# A nanobody against cysteine desulfurase, mutation by mutation

The starting design was a nanobody (VHH) seated against helices of a cysteine desulfurase and a neighbouring strand and loop. All structures here were generated by a model, and all binding effects were predicted from them, not measured.

Target sequence: MAYPKTAKLPGGAKVYQLHPDCKKYSLRDYHFAETKSGNFQYDQEVKPDFASARSVRLKITVDKELTGLKMNVTNQKGLKTVNVFKSDGMADFVEALDFILADMEKYQIIQVVSD

Starting nanobody: EVQLLESGGGEVQPGGSLRLSCAASGFTLSSYFMSWYRQAPGKQREWVSTIFLAGITFYAESVKGRFTISRDNAKNTLYLQMSSLRAEDTAVYYCAASKSLYGLSPSGSSDGNNYWGQGTLVTVKP

Computed backbone of the complex, before any changes:
């Protein structure tokens, strides 16, 4: 199945694409793991603060030809999609996710293409 | 062998400034999420600041606007510039490295994927 050209976090408004200068070595340097199929997978635990026992997982998968990506946020076990944009005390998760995604933009992994 | 060595601690008056350094050896500092933690006497170790792989920085609310994390990749060294110091900033300050943003243990143990320095004491006089 082809990877979509754009992706959003579950419930999120920002639309992302791969950065045009994204390279396989950039993905490896940012700790994406190469799968047996040659795709790249990022799986990062994210907490609202560093001492919290609560966490979600940010998952990003990039196809082997670097044409598209998928993005998801899951529960701590990685099994169930989580919408962190619900109003019930998840604003700190949104902030933490925003920081790592901004760092990935600066690293030329992804770019925001919203509107 | 991986080592993190903090320096620059000392005594300072309220409102003063200090710059902490953390020299890394045995690994490339820019390949890790680099953090500062601190531990006041009788308290749990608390997070202070993190610099991300591309240089985005993140701070605990208690230090925002007063502390600046930075790194010099050529010297493989992490810094914490502290200003407007207060008595509650008194603590042992630890440098930490992790490939996972939240994989560091509050107890300060070094595991295979996380590294801690030995700490440098900062004392802000009352």
């Amino acid at each position: 199945m082809a990877y979509p050209k754009t992706a959003k976090l579950p419930g999120g408004a920002k639309v992302y694409q791969l950065h045009p200068d994204c390279k396989k070595y950039s993905l490896r340097d940012y700790h994406f793991a190469e799968t047996k199929s040659g795709n790249f997978q990022y799986d990062q635990e994210v907490k609202p603060d560093f001492a919290s026992a609560r966490s979600v997982r940010l998952k990003i998968t990039v196809d082997k030809e670097l044409t598209g990506l998928k993005m998801n946020v899951t529960n701590q076990k990685g099994l169930k999609t989580v919408n962190v944009f619900k109003s019930d005390g998840m604003a700190d998760f949104v902030e933490a996710l925003d920081f790592i995604l901004a760092d990935m933009e600066k690293y030329q992994i992804i770019q925001v293409v919203s509107d | 062998e991986v080592q993190l060595l903090e320096s620059g601690g000392g005594e300072v008056q309220p409102g003063g400034s200090l710059r902490l350094s953390c020299a890394a050896s045995g690994f490339t500092l820019s390949s890790y999420f680099m953090s500062w933690y601190r531990q006041a006497p009788g308290k749990q170790r608390e997070w202070v600041s993190t610099i991300f792989l591309a240089g985005i920085t993140f701070y605990a609310e208690s230090v925002k606007g007063r502390f600046t994390i930075s790194r010099d990749n050529a010297k493989n060294t992490l810094y914490l510039q502290m200003s407007s110091l207060r008595a509650e900033d008194t603590a042992v300050y630890y440098c930490a490295a992790s490939k996972s943003l939240y994989g560091l243990s509050p107890s300060g143990s070094s595991d295979g994927n996380n590294y801690w320095g030995q700490g440098t004491l900062v004392t802000v006089k009352p």

Numbering runs sequentially along each chain and follows no antibody scheme. All mutations were in the binder.

The binder's CDR2 lay along a target helix. F52 covered target F99, I100 and D103, F58 met target F99, and the backbone from L53 to I56 hydrogen-bonded to target D103. In CDR3, Y102 stretched along target E45 to K47 and joined binder W47, T50 and L101 around target F50. Binder S31 and K99 contacted target H31.

## 1. S31Y

S31Y was flagged as probably tighter than the start, and it became the running best. This CDR1 position kept its backbone hydrogen bond to target H31, while the tyrosine also reached target D29. Covering surface beyond serine's reach may have helped.

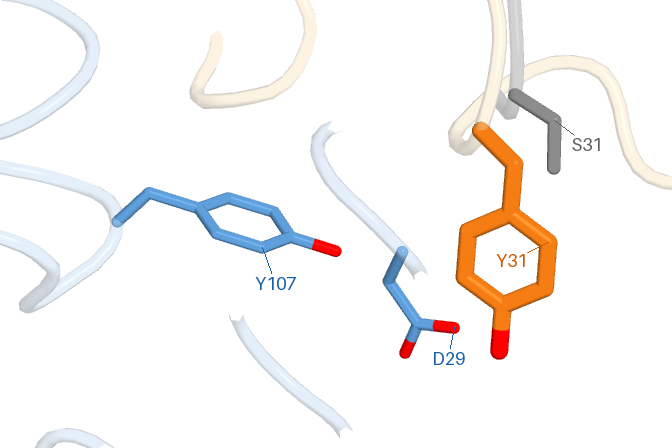
S31Y near target D29 and Y107, with the old side chain gray, the new one orange and target residues blue. Throughout, dashed lines are the polar contacts of just the one model drawn; the discussion ignores those that don't recur across predictions.

## 2. F58I

The binder with F58I was predicted to be a far stronger hit than the running best, and the mutation was carried forward. Both side chains rested on target F99. Binder L101 moved from target F50 to I100, and binder Y102 lost its contact with target V46 and its hydrogen bond to target K47. A compact, branched side chain may fit better than a ring here, but the contacts do not explain so large a gain.

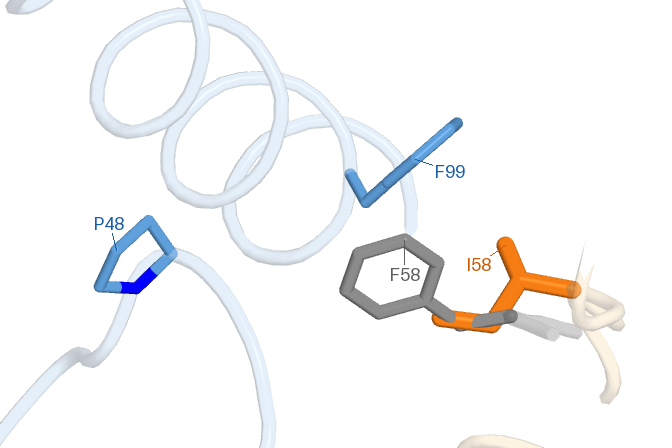
F58I beside target P48 and F99.

## 3. Y31S

With Y31S, the modelled interaction was essentially undisturbed, so the running best kept Y31. Serine gave up the contact with target D29 and retained the backbone bond to target H31. The tyrosine's earlier advantage therefore did not reappear with I58 present, a reminder that a mutation's value can depend on its background.

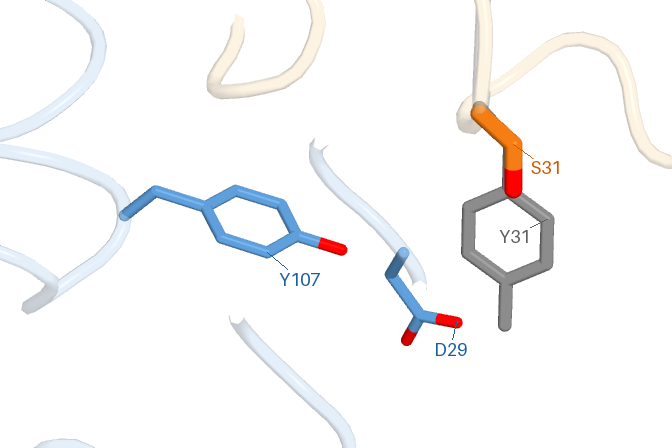
Y31S near target D29 and Y107.

## 4. I56V

Judged against the running best, the I56V variant's predicted hold was firmer, and V56 was kept alongside Y31 and I58. Valine preserved the contacts with target A102 and D103, including the backbone bond, and also met target F99. Binder L101 returned from target I100 to F50, binder Y102 regained target V46 and the K47 hydrogen bond, and binder A54 lost its bond to target K106. Removing one carbon may have let CDR2 settle more comfortably against the helix.

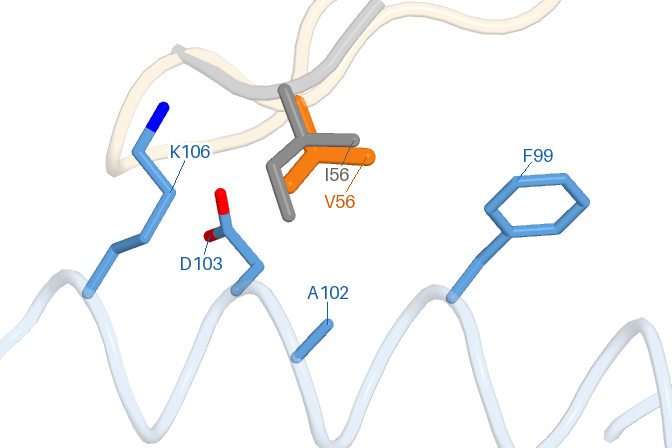
I56V among target F99, A102, D103 and K106.

## 5. V56Y

V56Y was flagged as probably far looser than the running best. Tyrosine still touched target F99 and D103 and kept the backbone bond, but it lost target A102. With valine favored over both isoleucine and tyrosine, this spot on the helix seemed to suit a small side chain.

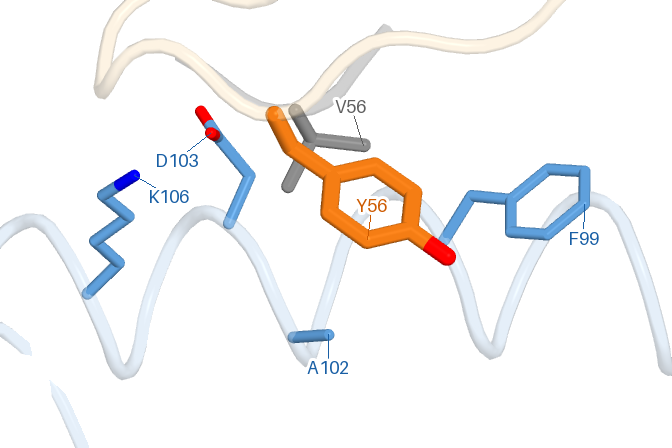
V56Y among target F99, A102, D103 and K106.

## 6. F33V

The binder with F33V was computed to be a much weaker hit than the running best. The CDR1 phenylalanine had leaned on target Y30, whereas valine made no lasting contact with the target. Binder I58 and L101 also let go of target F50, although binder Y37 picked it up. Valine was probably too short to replace the contact between aromatic rings.

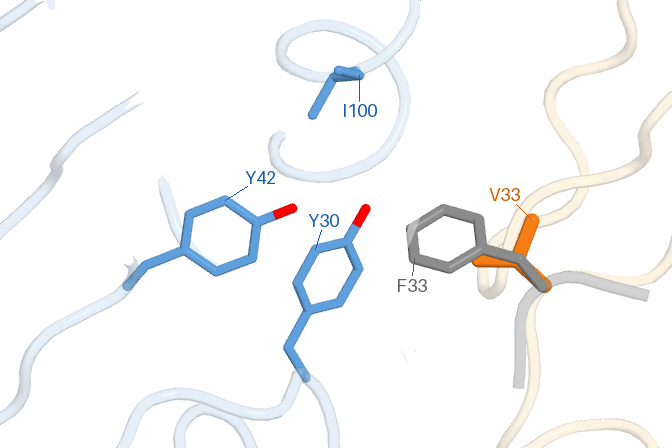
F33V near target Y30, Y42 and I100.

## 7. Y102D

Y102D undermined the predicted interaction relative to the running best. Tyrosine had lain across target V46, K47 and F50, hydrogen-bonding to the K47 backbone. Aspartate instead bonded to target Q44 and the E45 backbone and formed a salt bridge with target R57, but it sat close to the negative charge of target E45. The new polar contacts apparently did not make up for that repulsion and the lost packing.

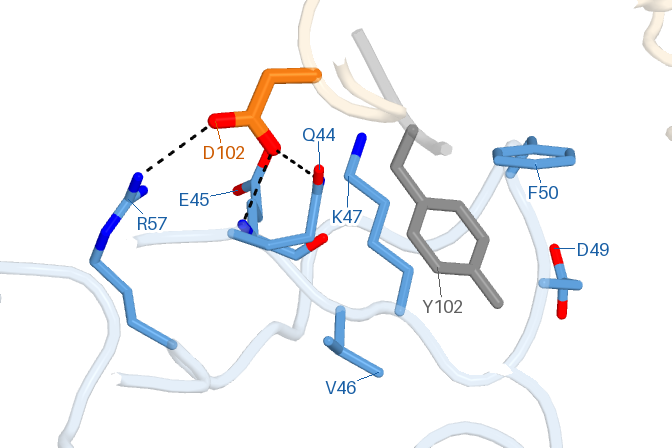
Y102D with target Q44, E45, V46, K47, F50 and R57.

## 8. S100G

Against the running best, the S100G variant's modelled hold was far looser. Serine had only grazed target Q44, and glycine only grazed target Q44 and E45, yet the nanobody shifted position. CDR3 gained contacts with target K47, P48 and A96, while binder F33, L53 and I58 lost target Y30, Y107 and F50, respectively. Glycine frees the backbone, so serine may have mattered by maintaining the loop's shape.

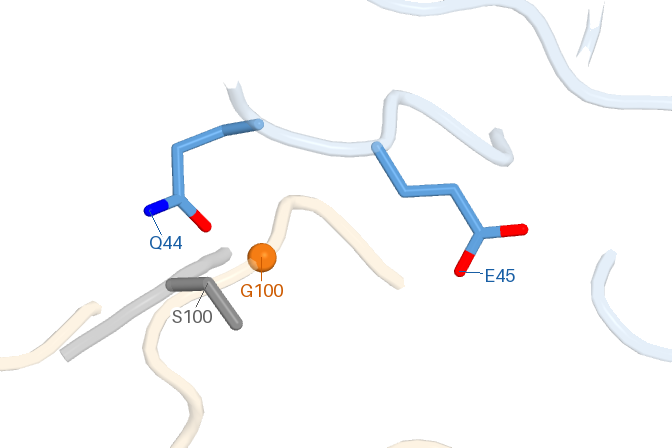
S100G beside target Q44 and E45.

## 9. K99Y

K99Y was flagged as probably indistinguishable from the running best, which kept K99. Lysine and tyrosine each rested against target H31. Either an aliphatic stem or a ring seemed able to supply this contact, with no evident need for the positive charge.

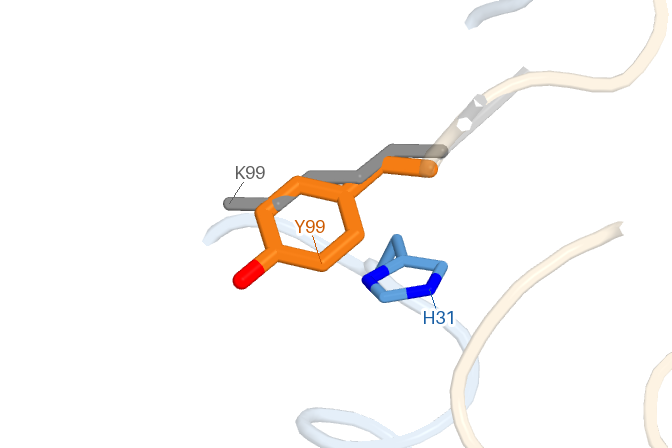
K99Y beside target H31.

## 10. F52N

The binder with F52N was predicted to be a far weaker hit than the running best. Phenylalanine had spanned target F99, I100 and D103. The variant could not be placed reliably on the target, so its contacts are unknown. A small polar amide was plausibly a poor substitute for a ring on this largely hydrophobic patch.

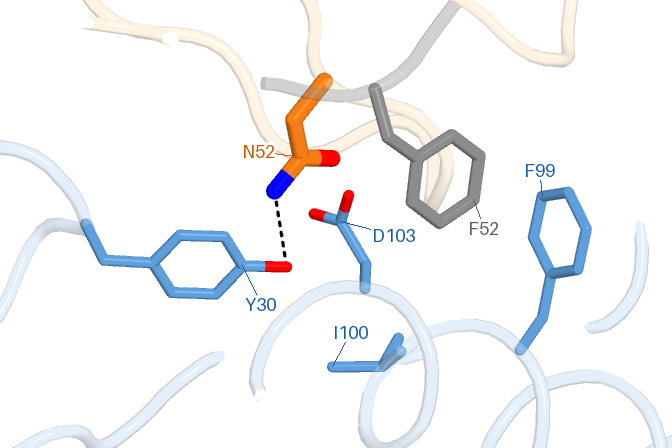
F52N with target Y30, F99, I100 and D103.

## 11. T50V

T50V severely undermined the computed interaction relative to the running best. This CDR2 threonine had merely brushed target F50, and valine made no consistent target contact, so the contacts do not explain the drop. Because the two residues are similar in shape, the hydroxyl may have supported the binder's own structure.

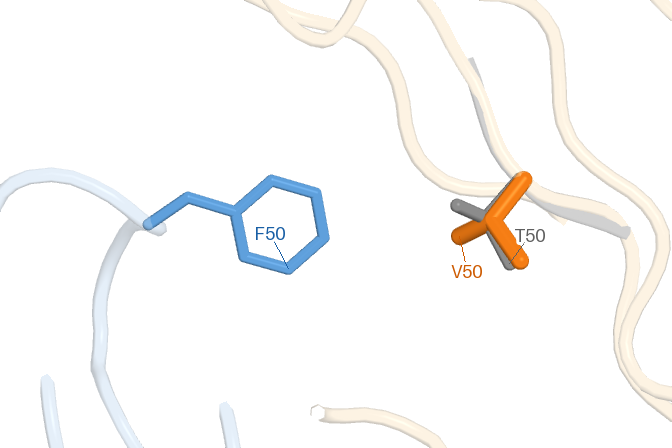
T50V near target F50.

## 12. Y102W

Compared with the running best, the Y102W variant's expected hold was looser. Tryptophan kept the hydrogen bond to the target K47 backbone and the contacts with target K47 and F50, but it touched target D49 in place of V46. Binder L101 also lost target F50. The larger ring seemed to reproduce only part of tyrosine's fit.

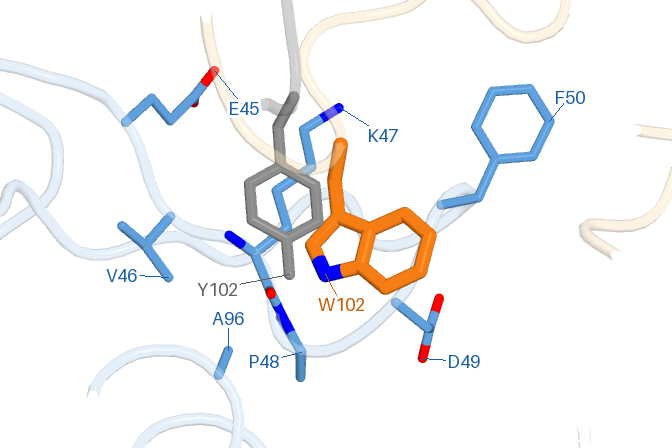
Y102W along target E45 to F50, with target A96.

## 13. I58W

I58W was flagged as probably looser than the running best. In that design, isoleucine bridged target F50 and F99. Tryptophan kept target F99 and extended along the helix to E95 and A96, but both it and binder L101 lost target F50. As with phenylalanine earlier, an aromatic ring appeared to suit this space less well than isoleucine.

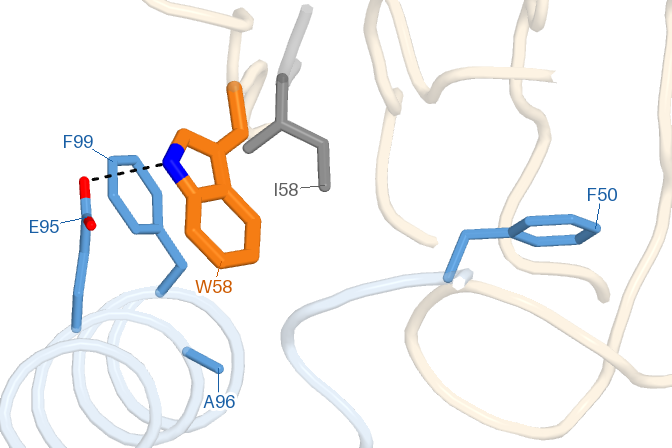
I58W among target F50, E95, A96 and F99.

## 14. Y102K

The binder with Y102K was modelled as a far weaker hit than the running best. Lysine only skimmed target Q44 and E45, giving up tyrosine's packing and hydrogen bond. Binder L101 engaged target Q44, while it and binder I58 lost target F50. A flexible, charged chain apparently could not stand in for the ring, even with an acidic residue nearby.

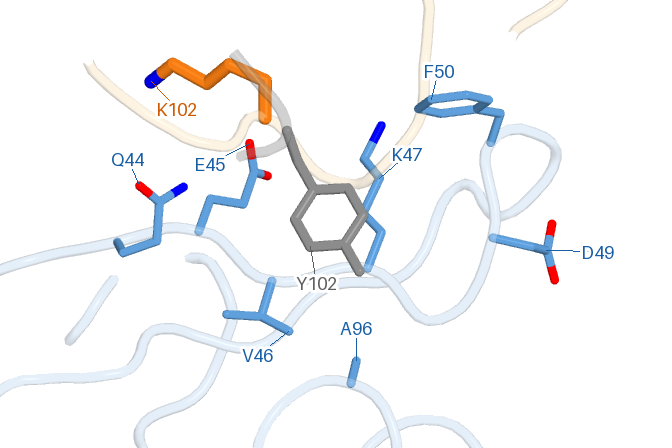
Y102K with target Q44, E45, V46, K47 and F50.

## 15. Y102I

Y102I greatly undermined the predicted interaction relative to the running best. Isoleucine made only glancing contact with target K47 and F50, and its side chain cannot hydrogen-bond. The nanobody shifted, and binder I58 and L101 came away from target F50. Hydrophobicity alone seemed insufficient at this position.

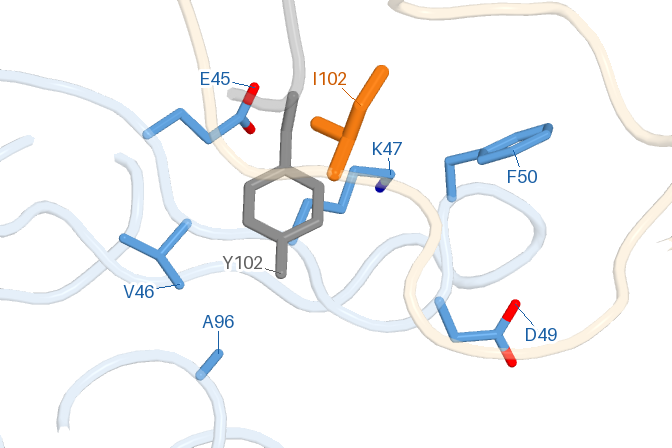
Y102I with target E45, V46, K47, D49 and F50.

## 16. L53Y

Judged against the running best, the L53Y variant's computed hold was far looser. Leucine had touched target Y30 and Y107. Tyrosine kept target Y30 and the backbone bond to target D103, but it exchanged target Y107 for H31. Binder Y31 and F33 lost target D29 and Y30 and took other partners, suggesting that the larger side chain crowded CDR1.

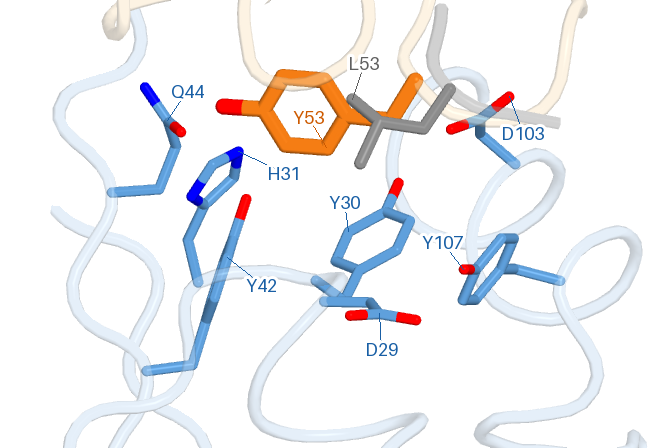
L53Y with target D29, Y30, H31, D103 and Y107.

## The final design and what the target wants

The best design was variant 4, carrying S31Y/I56V/F58I. It was predicted to bind far better than the start, and its interface was modelled with confidence.

Final nanobody: EVQLLESGGGEVQPGGSLRLSCAASGFTLSYYFMSWYRQAPGKQREWVSTIFLAGVTIYAESVKGRFTISRDNAKNTLYLQMSSLRAEDTAVYYCAASKSLYGLSPSGSSDGNNYWGQGTLVTVKP

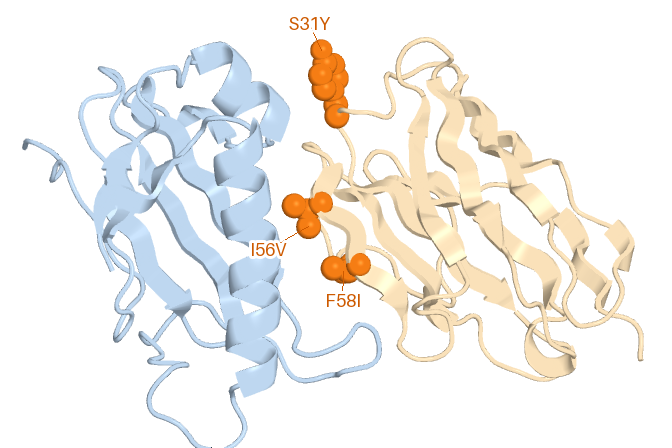
The final complex, with the target pale blue, the binder pale orange and the S31Y/I56V/F58I side chains as orange spheres.

On the target helix from F99 to Y107, the predictions favor a closely fitted, hydrophobic CDR2 whose backbone hydrogen-bonds to target D103. In the binder, that means an aromatic F52, a leucine at 53, a small valine at 56 and a branched isoleucine at 58 that can also reach target F50.

Elsewhere, they favor binder F33 against target Y30, and binder Y102 across target V46, K47 and F50, where tyrosine combines a flat ring with a hydrogen bond to the target backbone. They also favor keeping binder T50 and S100, although these scarcely meet the target. Binder positions 31 and 99 appear more tolerant.

The predictions argue against bulky rings at binder positions 53, 56 and 58, against shrinking binder F33 or F52, and against replacing binder Y102 with a charged, aliphatic or larger side chain.